# Side-chain changes in a minibinder against NapF

The target was the bacterial protein NapF: MTHFFCRWLTQALGGSRKPEVVCHEARPPWAIEESQFLSLCSRCGECFKACPNGLLKPANQPEYDDTPIAGTPVLDLACGQCSYCGSCARACPTGALDLQLGRQVQTRVRIEASCQARQGFYCLLCEDACPQQAIKATADGVSINMAACDGCGACGLACLHGAITLIPQL

The starting design was an 80-residue minibinder: QSEEEKRIERNDIRIVLFFKENRLKKTVEDNALIQSGRTKKGRRLKREHLEEWGGAPIEPFIEFVREMIILLRKRLRELQ

Structure prediction before any mutation:
Amino acid sequence: MTHFFCRWLTQALGGSRKPEVVCHEARPPWAIEESQFLSLCSRCGECFKACPNGLLKPANQPEYDDTPIAGTPVLDLACGQCSYCGSCARACPTGALDLQLGRQVQTRVRIEASCQARQGFYCLLCEDACPQQAIKATADGVSINMAACDGCGACGLACLHGAITLIPQL
Amino acid sequence: QSEEEKRIERNDIRIVLFFKENRLKKTVEDNALIQSGRTKKGRRLKREHLEEWGGAPIEPFIEFVREMIILLRKRLRELQ
């Protein structure tokens, strides 16, 4: 039976392919579509220097080694809020970060157990900080309108209880 | 702590202070309207508060935000 092409045999005959690895960390808001981004990014680091809030770092997880992901920019949202200033895209020499073509929404919000509203205490910190008015807080907790959320991270900085985690929207 | 790290922290603190000072002002004003019951806005706010929060006291939140503003201003001075 030879009409079926065995993947194992292809590897044994010298065809070596690594498993598809995807970037698990959020891109800067101006990043173009991921496959094009990986081909255009020169890993030059100009965007790291240009970010006034220091929010960008190279992708350096061990699983990225030997892949196109290594060294490409990702957000470090533990360090602060993106102001959407566009400095990283203006510094990009290849258009991998592009103010007109890039996607803006790169993160989503997770509400942790330390949330005071989830415990029934009055708290409006995150709701008030959201420039898109995407957040509603009640005694039942916090709900996020994902269609309105732009992933800016303002709510994470506003929460004084450490209850908001910004995670990649992949 | 490096000078770049200090700059980032100062910027973050200034952003947080802006939102907390504005929230504190609004929350104090709204709570006063709720407690007085004399205005249309105050009665609407009271109904919304009862509906959304079951009447959970607002004053502890006001005091928490005041305390955090004091601590944030102190930290900002230390980073100068």

Every structure and binding outcome here was predicted, and none was measured.

## Contacts along the binder's three helices

The first step combined Asn11Ser and Pro57Met, and predicted binding came out far weaker than for the starting design. The binder's Asn11, in helix 1, had no steady contact, and its loop residue Pro57 only grazed target Tyr122. The variant could not be placed reliably, which these sparse contacts did not explain.

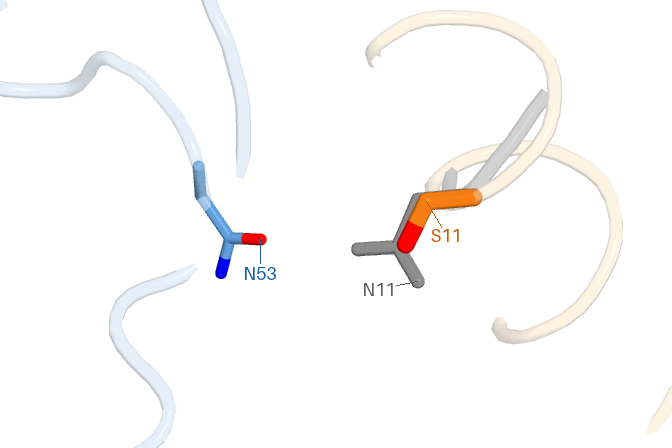
Asn11Ser overlaid on the earlier pose, with the old side chain gray, the new one orange and target Asn53 blue. These views use one predicted model apiece and draw its polar contacts as dashes; a bond that most other predictions lack is treated as absent in the text.

The variant with Ile58Met and Phe61Tyr, both in helix 3, was predicted to bind about as tightly as the start and was not kept. Met58 still lay against target Tyr122. Tyr61 preserved the aromatic ring and its contacts with target Tyr122, Cys123 and Leu125, and also reached Leu124.

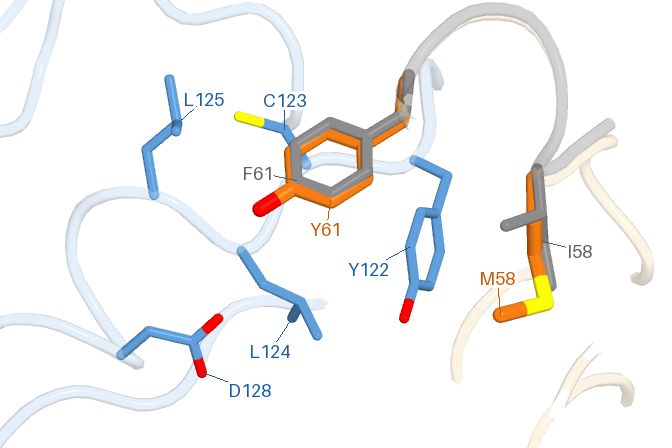
Ile58Met and Phe61Tyr beside target Tyr122, Cys123, Leu124 and Leu125.

The modelled effect of Ile58Met alone was neutral, so the start remained the best design so far. Either aliphatic side chain could rest on target Tyr122, and the result suggested that Phe61Tyr had also made little difference.

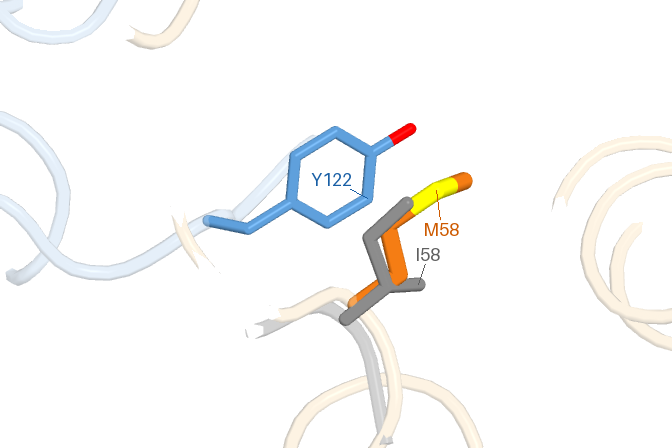
Ile58Met beside target Tyr122.

The binder was next changed by Arg23Val and Phe64Glu, and predicted binding was greatly impaired. Arg23 had formed a salt bridge with target Asp128, while Phe64 had covered target Leu160 and His161. No dependable pose emerged. Losing the charge pair or placing a carboxylate against leucine could each have been responsible.

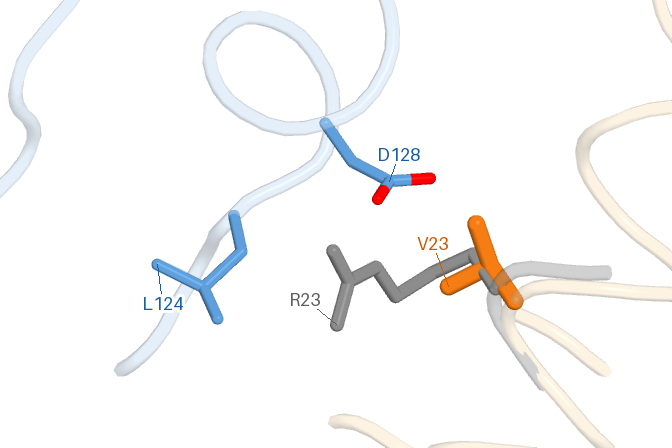
Arg23Val overlaid on the earlier pose, with target Leu124 and Asp128.

His49Glu, in helix 2, sharply reduced predicted target engagement. The histidine had leaned on target Tyr122, and the variant's placement was uncertain. A negatively charged side chain was probably a poor substitute for a ring against that tyrosine.

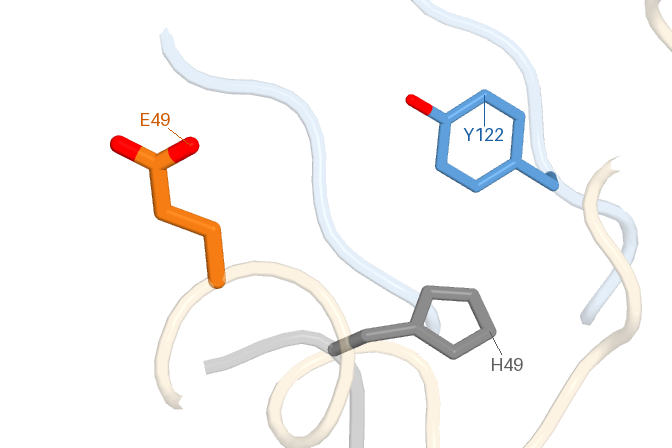
His49Glu next to target Tyr122.

With Trp53Met, computed binding came out weaker than for the start. The tryptophan had spanned target Ala117, Phe121, Tyr122, Cys123, Ala137, Thr138 and Ala139. Methionine gave no trustworthy pose, presumably because a slender chain could not fill the space of the broad indole ring.

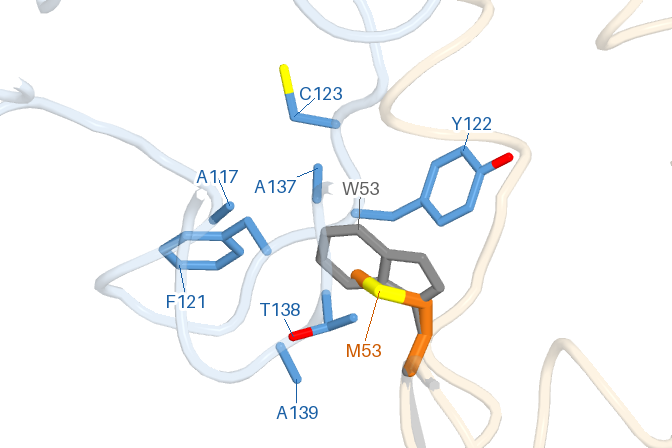
Trp53Met overlaid on the earlier pose, among target Ala117, Phe121 to Cys123 and Ala137 to Ala139.

## The middle of helix 1

The Val16Arg variant was expected to bind about as tightly as the start and was set aside. Arginine kept valine's contact with target Leu157 and added a hydrogen bond to its backbone. The cost of restraining a long, charged side chain may have cancelled that gain.

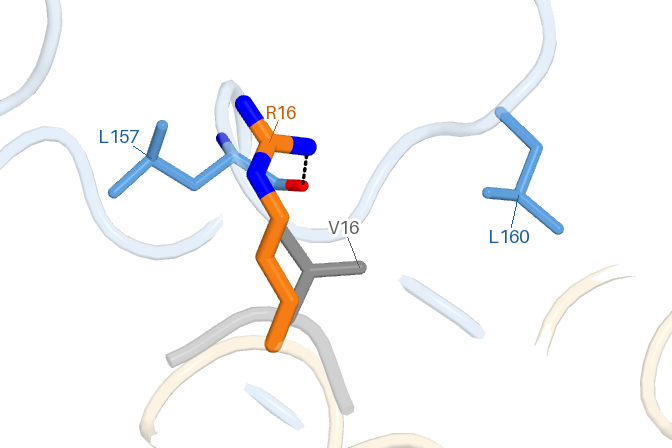
Val16Arg near target Leu157 and Leu160.

The effect of Lys20Leu on predicted binding was strongly positive. Lys20 had rested on target Leu125, whereas Leu20 settled against target Leu160. A nonpolar side chain probably suited this leucine-rich surface better than a charged one that prefers water. This variant became the best design so far.

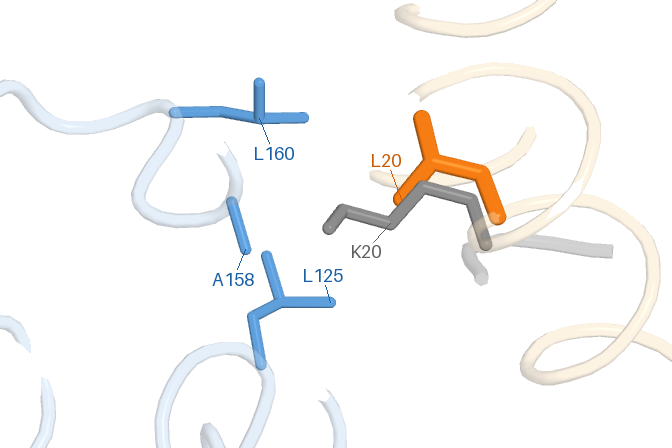
Lys20Leu with target Leu125, Ala158 and Leu160.

Phe19Leu was then added, and modelled binding was enhanced. Leu19 kept the contacts with target Asp128, Ala129 and Ala158 but gave up Leu125, which the binder's Leu20 now reached. Binder Asn11 also gained a hydrogen bond to target Asn53. The smaller side chain may have let the helix seat better, and both leucines were carried forward.

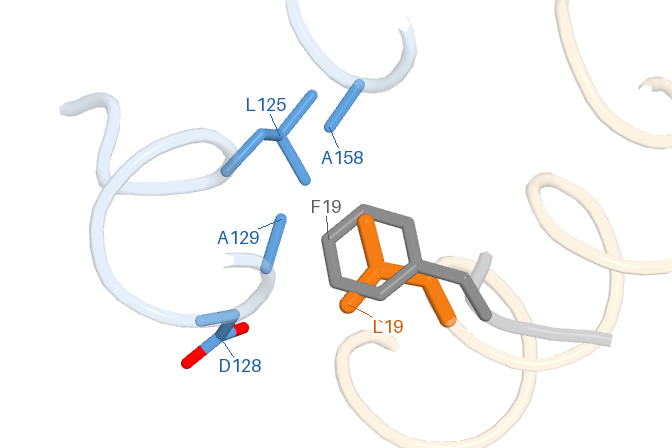
Phe19Leu with target Leu125, Asp128, Ala129 and Ala158.

## Around the target's Tyr122

Ile58Phe greatly reduced predicted engagement relative to the best design so far. Phenylalanine still touched target Tyr122, but binder Asn11 lost its hydrogen bond to target Asn53. Since flexible methionine had been tolerated earlier, the rigid ring may have fitted poorly, though the contacts did not explain so large a drop.

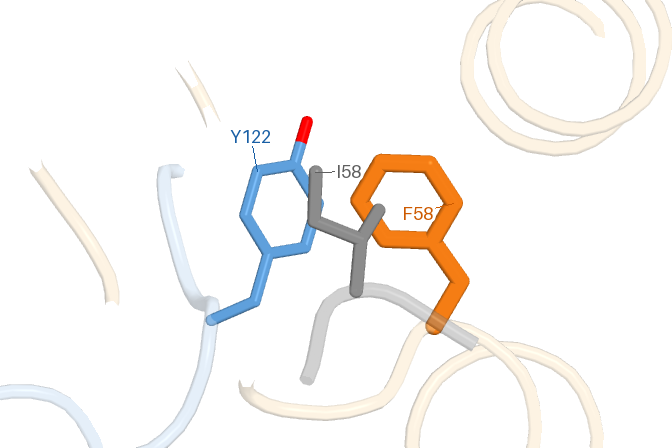
Ile58Phe beside target Tyr122.

With Trp53Met and Phe61Ile together, predicted binding came out far weaker, and the binder had no reliable placement. Both aromatic side chains had contacted target Tyr122 and Cys123, so that loop probably lost much of its cover. Trp53Met had already been unfavorable alone, and the share due to Phe61Ile was not isolated.

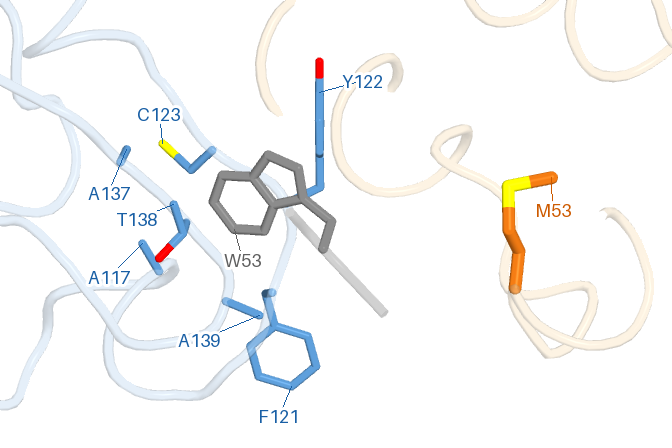
Trp53Met overlaid on the earlier pose, near target Phe121, Tyr122, Cys123 and Thr138.

The Trp53Ile variant was predicted to bind less tightly than the best design so far. Isoleucine merely brushed target Tyr122, and binder His49 lost touch with that ring. Binder Glu52 lost its salt bridge to target Lys136 and its backbone hydrogen bond to Ala139. New contacts, from binder Thr27 to target Tyr122 and binder Arg23 to target Leu125, apparently did not make up for loosening helix 2.

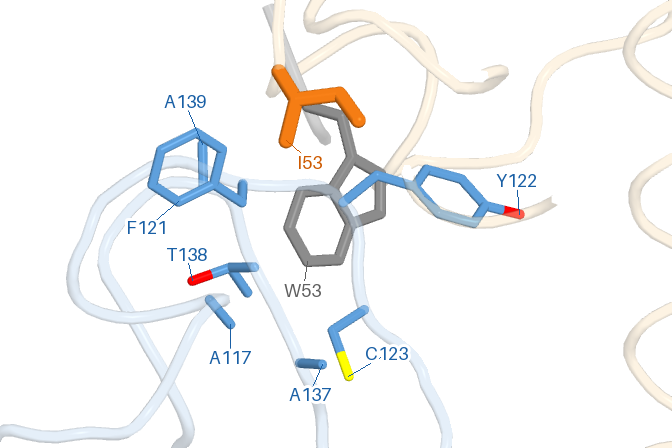
Trp53Ile among target Ala117, Phe121 to Cys123 and Ala137 to Ala139.

The computed effect of Phe61Val was strongly negative. Phenylalanine had stretched across target Tyr122 to Leu125, while valine reached only Tyr122. The binder shifted, separating its Asn11 from target Asn53 and its Leu19 from target Asp128. Together with the tolerance of tyrosine, this suggested that a ring here helped to orient the binder.

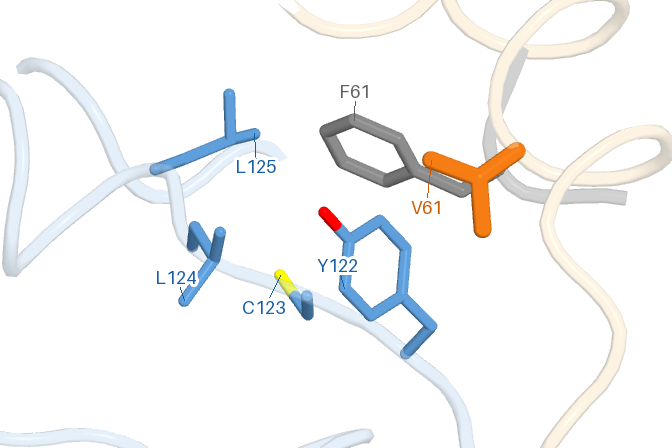
Phe61Val with target Tyr122, Cys123, Leu124 and Leu125.

## The target's Leu157 and the polar contacts

The next step introduced Val16Phe, and predicted binding was severely impaired. In the best design so far, valine touched target Leu157 and Leu160; phenylalanine touched Ala158 and Leu160. The binder's Asn11, Asp12 and Leu20 lost contact with target Asn53, Leu157 and Leu125, respectively, as though the bulky ring had unseated helix 1.

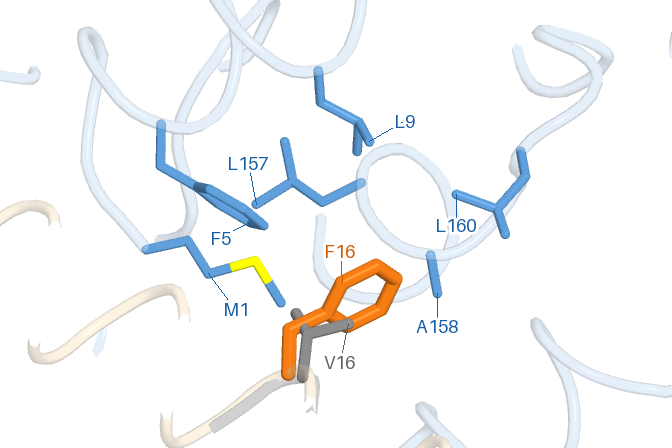
Val16Phe with the old binder overlaid on the new pose, near target Leu157, Ala158 and Leu160.

Val16Ser reduced modelled engagement. The small, polar serine hardly reached target Leu157, and the binder's Asn11, Leu19 and Leu20 parted from target Asn53, Asp128 and Leu125, respectively. Position 16 seemed to need some aliphatic bulk, which valine or the stem of arginine could supply.

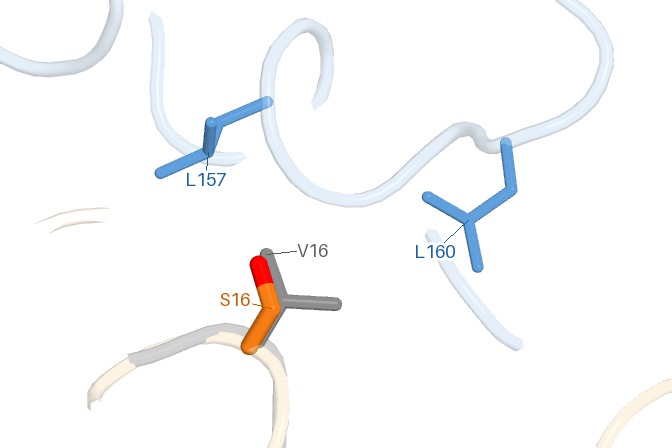
Val16Ser near target Leu157 and Leu160.

With Arg23Gln, predicted binding came out far weaker. Arginine had lain against target Leu124 while pairing with Asp128, and the variant had no convincing pose. Glutamine is polar but shorter and uncharged, so arginine's reach and positive charge probably mattered.

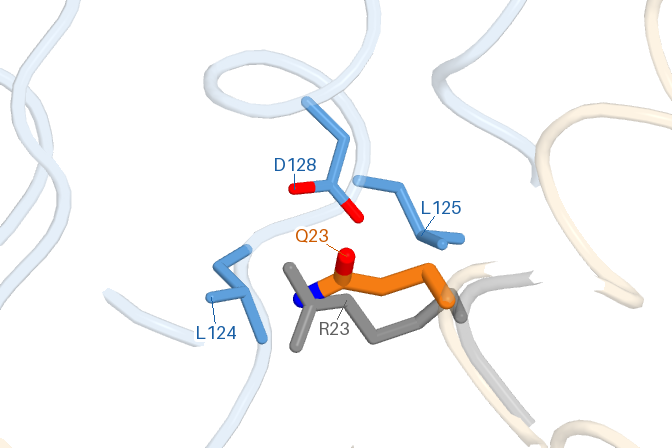
Arg23Gln overlaid on the earlier pose, with target Leu124, Leu125 and Asp128.

The variant carrying Ile8Thr and Val16Arg was expected to bind far less tightly. Ile8 had pressed against target Asn53, whereas threonine only skimmed Asn53 and Cys79. Arg16 again bonded to the backbone of target Leu157, and binder Arg23 gained packing against target Asp128, but the binder's Asn11, Asp12 and Leu19 all lost contacts. Val16Arg had been neutral only in the starting design, so the loss could not be assigned to Ile8Thr alone.

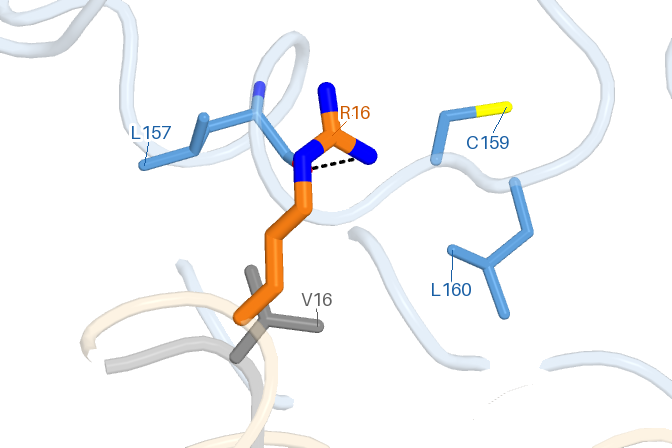
Val16Arg with target Leu157, Cys159 and Leu160.

The joint effect of Asp12Asn and Glu52Lys on predicted binding was positive, and both mutations were kept. Asn12 stayed against target Leu157 and added a hydrogen bond to the backbone of Cys79, plausibly because its amide can donate one and a carboxylate cannot. Position 52 traded a salt bridge with target Lys136 for one with Glu127, gained contact with Thr138 and retained its backbone bond to Ala139. Neither mutation was tried alone.

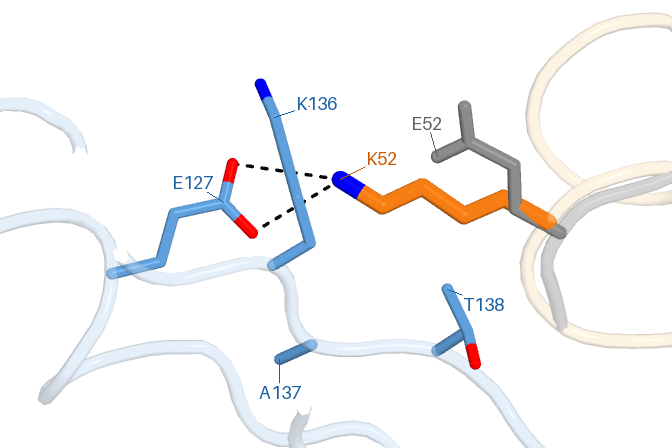
Glu52Lys with target Glu127, Lys136, Ala137 and Thr138.

## The whole interface

The best design overall carried Asp12Asn, Phe19Leu, Lys20Leu and Glu52Lys. Its interface was modelled with confidence, and it was predicted to bind far better than the start.

Its sequence was: QSEEEKRIERNNIRIVLFLLENRLKKTVEDNALIQSGRTKKGRRLKREHLEKWGGAPIEPFIEFVREMIILLRKRLRELQ

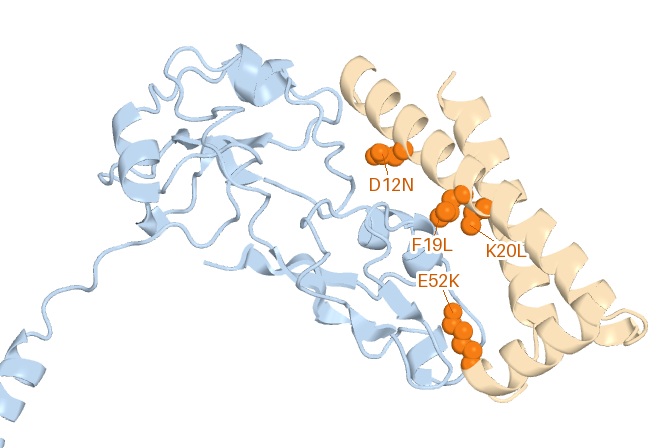
The final complex, with the target pale blue, the binder pale orange and the side chains that differ from the start as orange spheres.

Around the target's Tyr122 loop, the predictions favored a binder with tryptophan at 53, histidine rather than glutamate at 49, an aromatic ring at 61, and isoleucine or methionine at 58. Along helix 1, they favored a compact valine at 16 against target Leu157, leucine at 19 against Ala129 and Ala158, and leucine at 20 against Leu125 and Leu160. The binder's Ile8 and Phe64 supplied further nonpolar contact, though neither was varied alone.

Among polar contacts, the predictions favored binder Arg23 opposite target Asp128 and, as a pair, binder Asn12 and Lys52 opposite target Cys79 and Glu127. They disfavored smaller aliphatic residues in place of the rings at binder positions 53 and 61, phenylalanine at 16 or 58, serine at 16, lysine at 20 and an uncharged side chain at 23.